The target was methylated-DNA--protein-cysteine methyltransferase from Actinomycetes.

Target sequence: MPHAYSHRTEYVDRVLDVVECIPPGTVMSYGDIAEYLGEGGPRQVGAVMSAWGGEVCWWRVIRADGGPPRGHGAEALRRYAAEATPMRPGGDRVDMSRARWDGHPAAPP

Starting minibinder sequence: SEETELHREIALKYIKFDNEGKLSEKDLEEVDELFEIFSAAEGAASDENISKLKKALKYLKEKFIDQ

Predicted starting complex, target first:
């Protein structure tokens, strides 16, 4: 289908491309993505995710404190369980020290 | 949908004005609150959500477009 009404910019594309690269069981924060790209800030990344996130693995983009995207916590938690994403005790926050993607593709076993 | 298109237009204008250094802390708070609301409501359209999106877009246009 044509996307003429979406009116995406190169920045939007770059953010979504990074998100598509995040492996199952890992995450990045909004700030991590901004730092990885070297462009924009966590709020700009958040705006892209808010408006286009449904096209990518949005649950893998989280707040710096390990909290899932606001308003989608229950679904995000189901996704983390399915992907064996490391979680903090209590089970409602991702363990960033173990789950943060370092920007390198996962090695095959 | 009209809600999706409004949401994306707001996001693009936010990014543009933020890059131009035009957004104060109050502007950021106003826009962030609306983005959070629409993220929570993505699966359901409502007249309230569309009204909030139009209000946010009007705010950005009036604040940063010469009259």
């Amino acid at each position: 289908m044509p996307h003429a009404y979406s009116h995406r910019t190169e920045y939007v594309d770059r953010v979504l491309d990074v998100v598509e690269c995040i492996p199952p069981g890992t995450v990045m924060s909004y700030g991590d993505i901004a730092e990885y790209l070297g462009e924009g800030g966590p709020r700009q990344v958040g705006a892209v995710m808010s408006a286009w996130g449904g096209e990518v693995c949005w649950w893998r983009v989280i707040r710096a404190d390990g909290g899932p995207p606001r308003g989608h916590g229950a679904e995000a938690l189901r996704r983390y369980a399915a992907e064996a994403t490391p979680m903090r005790p209590g089970g409602d926050r991702v363990d960033m020290s173990r789950a943060r993607w370092d920007g390198h593709p996962a090695a095959p076993p | 949908s009209e809600e999706t298109e409004l949401h994306r237009e707001i996001a693009l204008k936010y990014i543009k004005f933020d890059n131009e250094g035009k957004l104060s802390e109050k502007d950021l708070e106003e826009v962030d609150e609306l983005f959070e609301i629409f993220s929570a409501a993505e699966g359901a359209a409502s007249d309230e959500n569309i009204s909030k999106l139009k209000k946010a877009l009007k705010y950005l246009k009036e604040k940063f477009i010469d009259q």

All structures and effects on binding described here were computed rather than measured, and they may be mistaken.

## Variant 1: Ala40Gln

Ala40, in the binder's second helix, only grazed the target's Gly71 and His72. Replacing it with glutamine left predicted affinity about the same. Gln40 hydrogen-bonded to the backbone of target Met49 and lay against Gly53, while binder Ser39 gained a hydrogen bond to target His72. These bonds may merely have replaced bonds to water. The starting design remained the baseline.

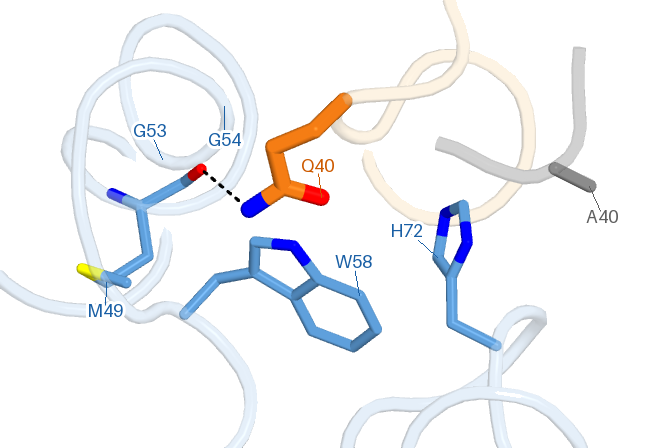
Ala40Gln near target Met49, Gly53 and His72, with the old binder laid onto the new pose, the old side chain gray, the new one orange and target residues blue. Only one of the repeated predictions is pictured each time, with dashes for its possible hydrogen bonds; the text follows the consensus of the predictions, so the two can differ.

## Variant 2: Arg8Val

Arg8, in the binder's first helix, rested on target Ala51 and Trp52, hydrogen-bonded to the Ala51 backbone and formed a salt bridge with Glu55. Valine in its place was strongly disfavored by the calculation, and no reliable binding arrangement emerged. Either the lost contacts or a poor fit of the branched side chain could have been responsible. The edit was dropped.

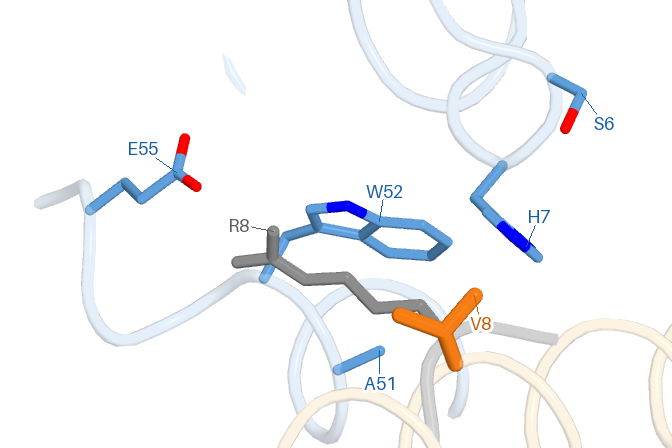
Arg8Val with target Ala51, Trp52 and Glu55.

## Variant 3: His7Asp

The binder's neighboring His7 hydrogen-bonded to target Ser50 and packed against Ser50 and Ala51. With aspartate there, the design ranked worse and was set aside. Asp7 hardly reached Ala51, and the binder shifted on the target. A short, charged side chain probably could not cover this uncharged patch as the ring had.

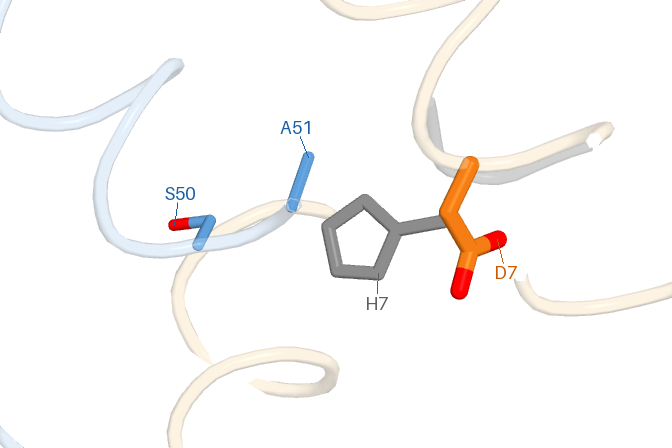
His7Asp beside target Ser50 and Ala51.

## Variant 4: His7Trp and Ala11Met

Two first-helix residues changed together: His7, which contacted target Ser50 and Ala51, and Ala11, which sat on target Ala47. Predicted affinity was higher, and this variant became the baseline.

Trp7 retained a hydrogen bond to Ser50 and packing on Ala51, while Met11 spanned Ala47 and Ala51. Binder Phe35 also gained contact with target Arg70. Alanines leave room on a helix surface, so the larger side chains plausibly buried more of it, though neither edit could be credited alone.

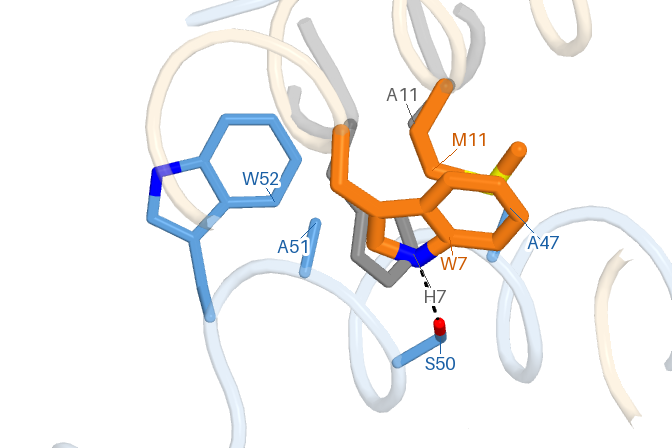
His7Trp and Ala11Met with target Ala47, Ser50, Ala51 and Trp52.

## Variant 5: Arg8Trp

Binder Arg8, still engaging target Ala51, Trp52 and Glu55, was exchanged for tryptophan. The result was expected to be a much weaker binder and was discarded. It could not be placed on the target with confidence. The rigid indole may have been too bulky for a space that accommodated a slender, flexible arginine.

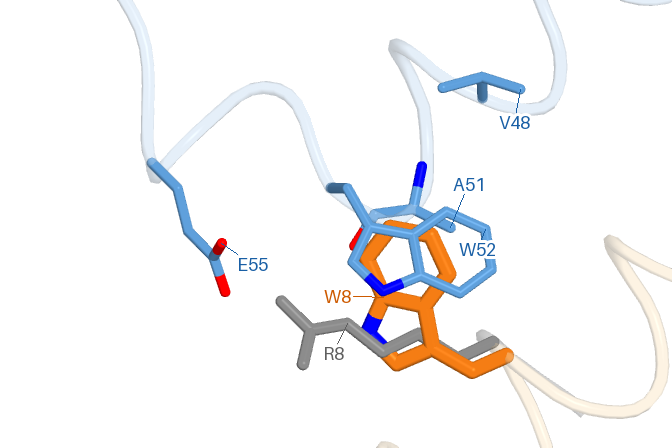
Arg8Trp near target Ala51, Trp52 and Glu55, with the variant laid onto the earlier design's pose.

## Variant 6: Arg8Trp and Phe35Asp

The same replacement of Arg8 was paired with an edit to the binder's second helix, where Phe35 lay against target Ser50 and Arg70. The pair ranked far worse than the baseline and was not kept. No dependable pose was found. Since Arg8Trp alone had done the same, the variant revealed little about Asp35.

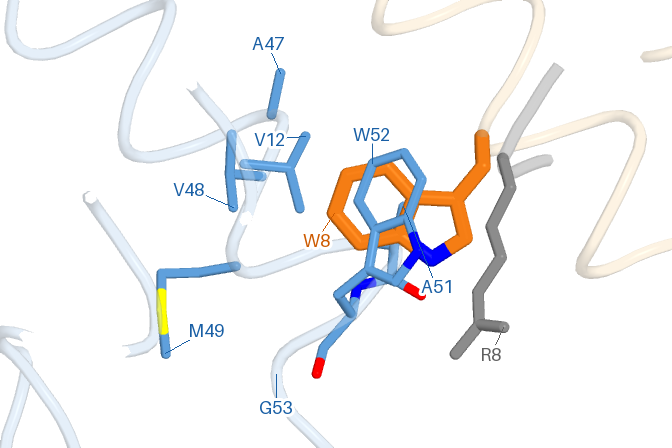
Arg8Trp near target Val48, Ala51 and Trp52, with the variant laid onto the earlier design's pose.

## Variant 7: Lys13Arg and Leu28Gln

Lys13, in the binder's first helix, had no lasting target contact, whereas Leu28, in the second, leaned on target Arg43. The calculation was indifferent to this pair, so the baseline stood. Arg13 stayed out of the interface, Gln28 only brushed Arg43, and binder Phe35 lost its contact with target Arg70. The leucine's packing apparently contributed little.

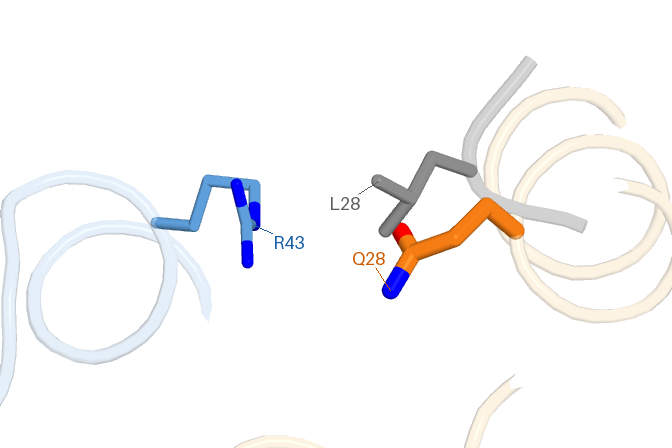
Leu28Gln beside target Arg43.

## Variant 8: Lys16Glu and Asp27Glu

Neither Lys16, in the binder's first helix, nor Asp27, in its second, consistently touched the target. Turning both into glutamate made no appreciable difference to predicted affinity, and the edits were left behind. Neither glutamate found a steady partner, and binder Phe35 again slipped off target Arg70. Even a charge reversal was tolerated, probably because it lay outside the interface.

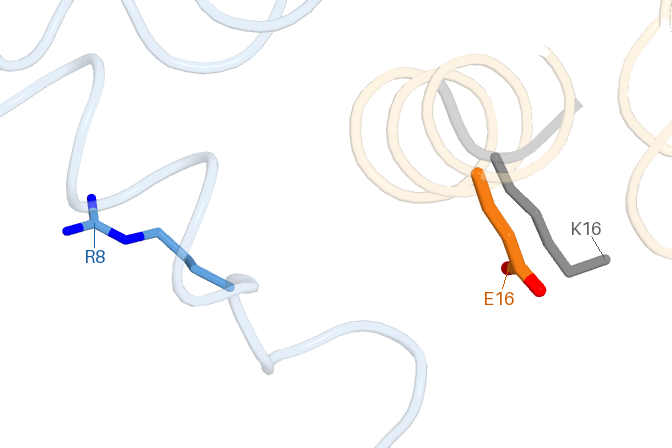
Lys16Glu with target Arg8.

## Variant 9: Gly43Val

Gly43, in the binder's second helix, made no persistent contact with the target. Valine here was favored by the calculation and was carried into the baseline. Val43 packed against His72 in a target loop. It likely supplied a nonpolar surface where glycine offered none, and removing a flexible glycine may also have steadied the helix.

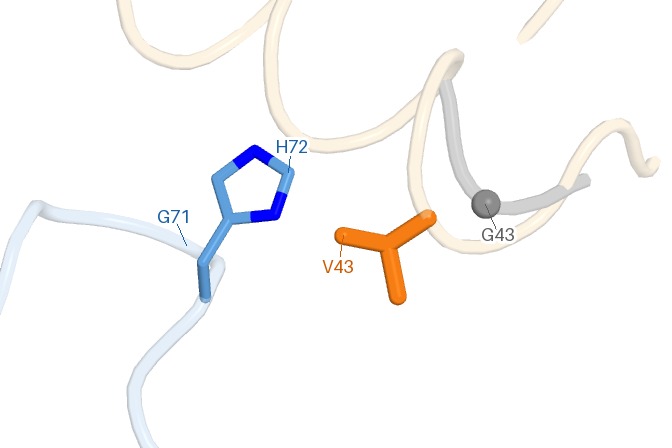
Gly43Val next to target Gly71 and His72.

## Variant 10: Arg8Leu and Glu42Ser

These edits replaced binder Arg8, the partner of target Ala51, Trp52 and Glu55, and second-helix Glu42, which packed against and hydrogen-bonded to target His72. Predicted affinity was far lower, and both were rejected. The modelling gave no trustworthy complex. Leucine may have fitted as poorly as valine and tryptophan, but the loss of Glu42 could also have contributed.

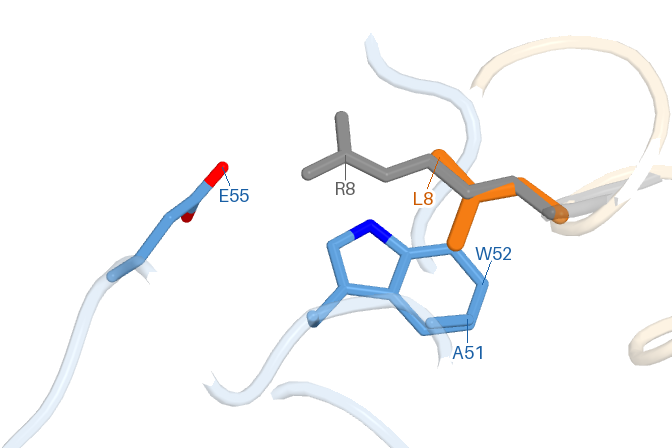
Arg8Leu near target Ala51, Trp52 and Glu55, with the variant laid onto the earlier design's pose.

## Variant 11: Asn19Ser

Asn19, in the binder's first helix, hydrogen-bonded to target Gln44. The serine variant ranked about level with the baseline, which was retained. Ser19 scarcely touched Gln44, binder Asp18 traded its hydrogen bond to Gln44 for packing, and binder Tyr14 lost contact with target Arg43. The hydrogen bonds to Gln44 seemed to be worth little, perhaps because water could replace them.

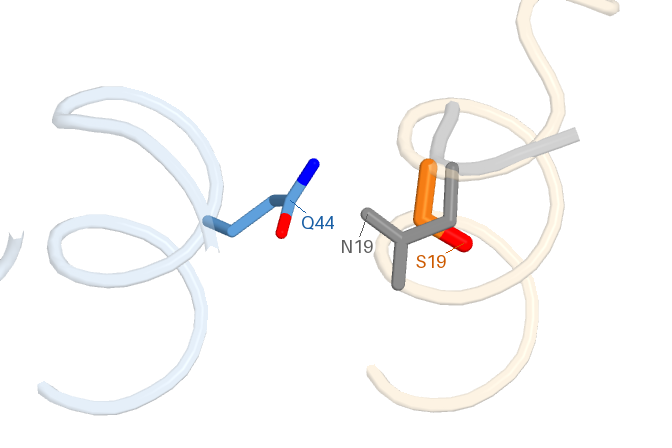
Asn19Ser beside target Gln44.

## Variant 12: Glu36Asp

In the baseline, the binder's second-helix Glu36 made only glancing contact with Arg70 in the target loop. Shortening it to aspartate was expected to help, and the edit was adopted. Asp36 formed a salt bridge with Arg70, as did binder Asp32, a helical turn away. With the charge unchanged, the likely benefit was geometric: a shorter, less flexible side chain held the carboxylate where the arginine could meet it.

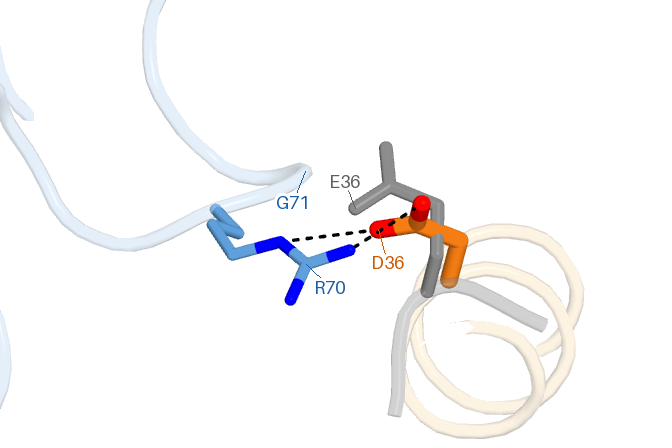
Glu36Asp with target Arg70 and Gly71.

## Variant 13: Met11Leu and Asp18Gln

In the binder's first helix, Met11 covered target Ala47 and Ala51, while Asp18 formed a salt bridge with Arg43 and a hydrogen bond with Gln44. The calculation strongly disfavored the double edit, and the baseline was unchanged.

Leu11 still touched both alanines, but Gln18 merely packed against Arg43 and Gln44. Binder Asp32 switched its salt bridge from target Arg70 to Arg43, and binder Trp7 gained packing on target Ser50. Removing the charge at position 18 may have disrupted the pairing with both arginines, although leucine's different shape could not be ruled out.

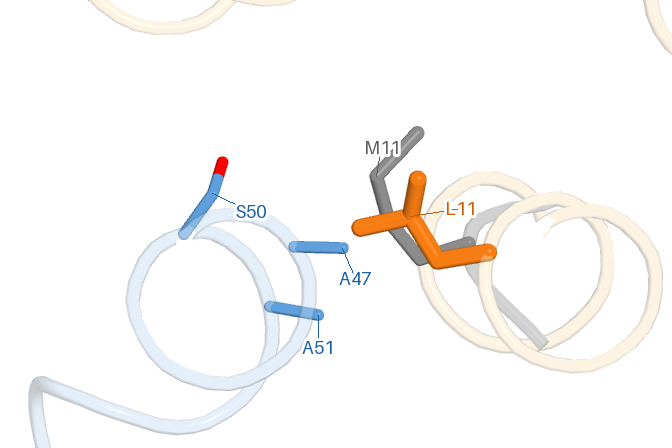
Met11Leu with target Ala47, Ser50 and Ala51.

## Variant 14: Asp36Ala

Binder Asp36, salt-bridged to target Arg70, was trimmed to alanine. This variant was expected to be a weaker binder, so aspartate stayed. Ala36 had no stable contact with the target. Together with the glutamate comparison, this suggested that the position rewarded a well-placed negative charge, and that a smaller side chain was not enough.

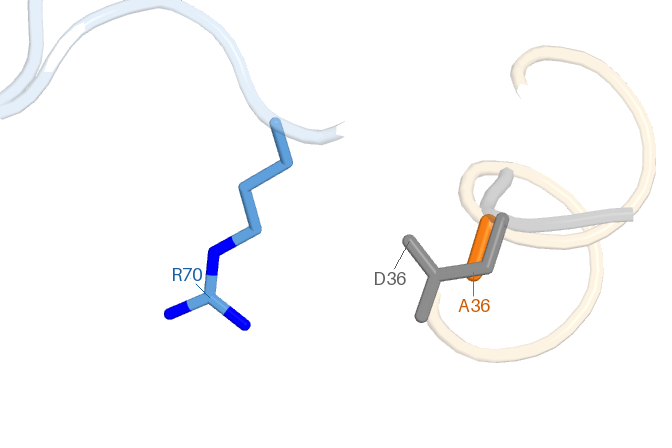
Asp36Ala near target Arg70.

## Variant 15: Phe35Ile

Phe35, in the binder's second helix, now rested on target Ala47 and Ser50. With isoleucine in its place, the design ranked better and became the baseline. Ile35 only skimmed Ser50, binder Val43 regained packing on target His72 that had lapsed, and binder Asp32 lost a backbone hydrogen bond with target Arg70. These contacts did not clearly explain the gain. Possibly the smaller side chain let the helix settle more comfortably.

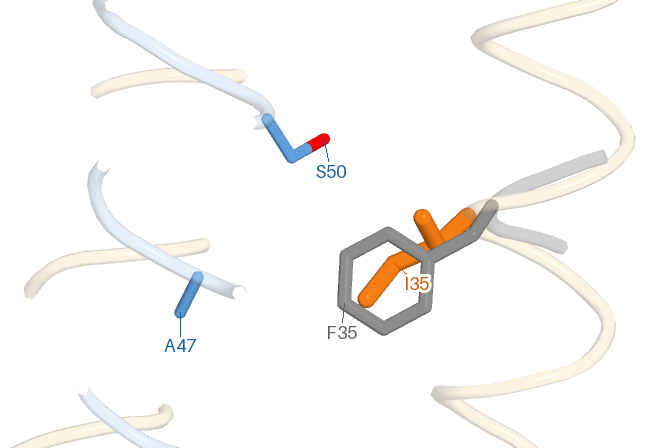
Phe35Ile with target Ala47 and Ser50.

## Variant 16: Tyr14Asp

Tyr14, in the binder's first helix, lay against target Arg43 and Ala47. Substituting aspartate was expected to hurt severely, and the edit went no further. The variant had no convincing docked position. Although an acid near Arg43 might seem attractive, the site probably needed the ring's broad surface, and a charge next to Ala47 would be costly to bury.

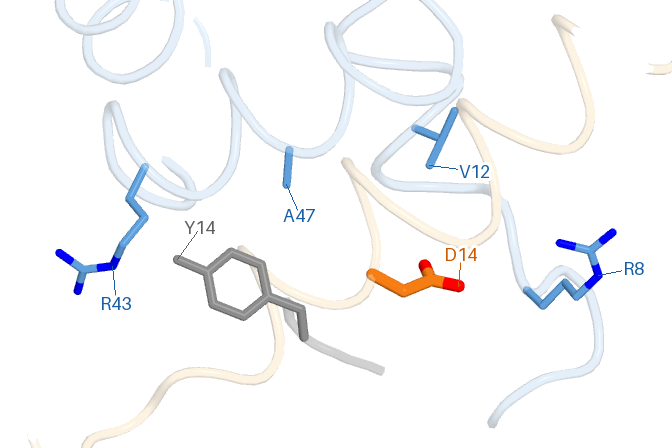
Tyr14Asp near target Arg43 and Ala47, with the variant laid onto the earlier design's pose.

## Variant 17: Arg8Ala and Leu12Ala

Binder Arg8 contacted target Ala51, Trp52 and Glu55, and Leu12, a turn along the helix, also packed on Trp52. With both reduced to alanine, predicted affinity was essentially unchanged, and the baseline was kept.

Ala8 still packed on Trp52, while Ala12 barely reached target His7 and Trp52. Binder Glu9 gained contact with target His7, Met11 with Trp52, and Glu25 a salt bridge with Arg43. Meanwhile, binder Tyr14 lost its packing on Arg43, and Asp18 and Asp32 lost their salt bridges. Arginine's polar contacts were thus dispensable in this setting. Small side chains may have allowed a compensating rearrangement that valine, leucine and tryptophan did not.

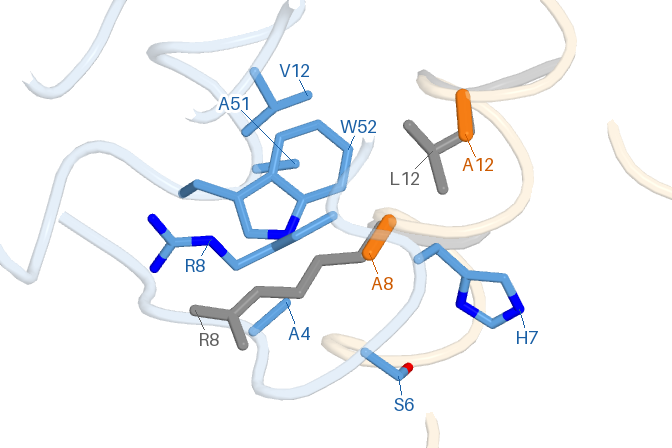
Arg8Ala and Leu12Ala with target His7, Ala51 and Trp52.

## Variant 18: Arg8Trp and Ser39Tyr

Tryptophan again replaced binder Arg8 at target Ala51, Trp52 and Glu55, this time alongside an edit to second-helix Ser39, which lightly touched target Arg70 and His72. The combination ranked far worse and was abandoned. As with every Trp8 variant, the binding mode was uncertain. Tyr39 did not rescue it, and its own effect could not be separated.

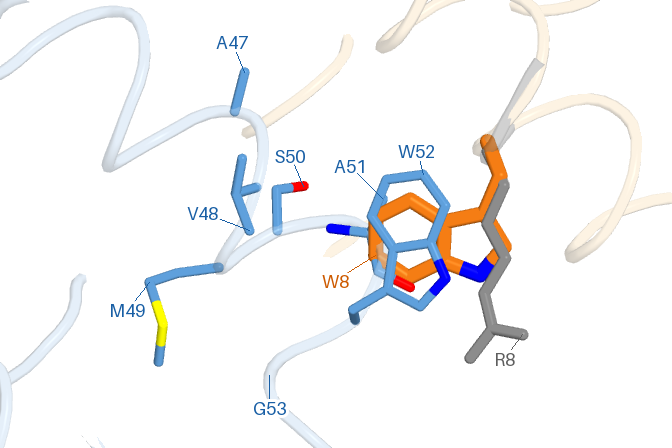
Arg8Trp near target Val48, Ala51 and Trp52, with the variant laid onto the earlier design's pose.

## Variant 19: Leu12Ile

Binder Leu12, which packed on target Trp52, was changed to its isomer isoleucine. The swap was expected neither to help nor to hurt, and leucine stayed. Ile12 kept the Trp52 contact and added one with target Thr9, suggesting that either nonpolar shape served about equally well.

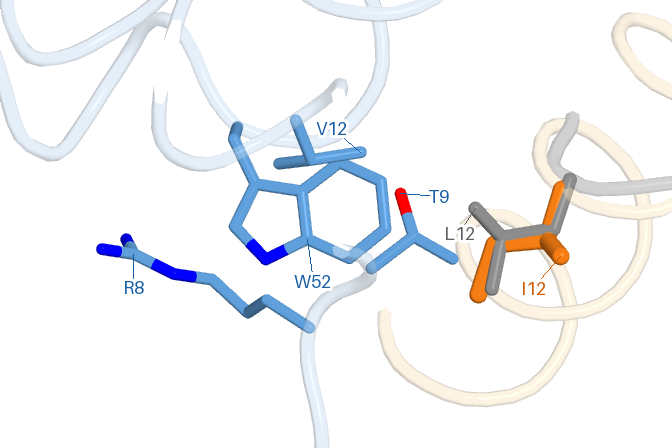
Leu12Ile with target Thr9 and Trp52.

## The final design and what the predictions favored

The best design came from variant 15 and carried His7Trp, Ala11Met, Phe35Ile, Glu36Asp and Gly43Val. It ranked far better than the start, and its interface was predicted with confidence.

Final sequence: SEETELWREIMLKYIKFDNEGKLSEKDLEEVDELIDIFSAAEVAASDENISKLKKALKYLKEKFIDQ

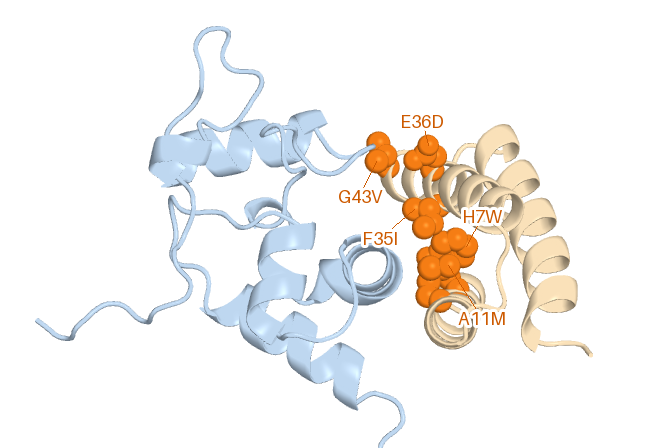
The final complex, with the target pale blue, the binder pale orange and the side chains that differ from the start as orange spheres.

Along the target helix bearing Ala47, Ser50 and Ala51, the predictions favored large, mostly nonpolar binder side chains: Trp7 and Met11 as a pair, together with Tyr14, while Ile15 packed nearby and went untested. Near target Trp52 and Glu55, Arg8 fitted well, and position 12 accepted leucine or isoleucine. Alanine at both positions was also tolerated.

The target's arginines were best met by well-placed acids: Asp36, supported by Asp32, at Arg70, and probably Asp18 at Arg43. Target His72 was served by Val43, with Glu42 alongside. At binder position 35, isoleucine was preferred to phenylalanine despite touching the target less.

The predictions argued against aspartate at binder positions 7 and 14, bulky or branched hydrophobic residues at 8, alanine at 36, and Leu11 combined with Gln18. The edits tried at 13, 16, 19, 27, 28 and 40 made little difference, even where they added a hydrogen bond.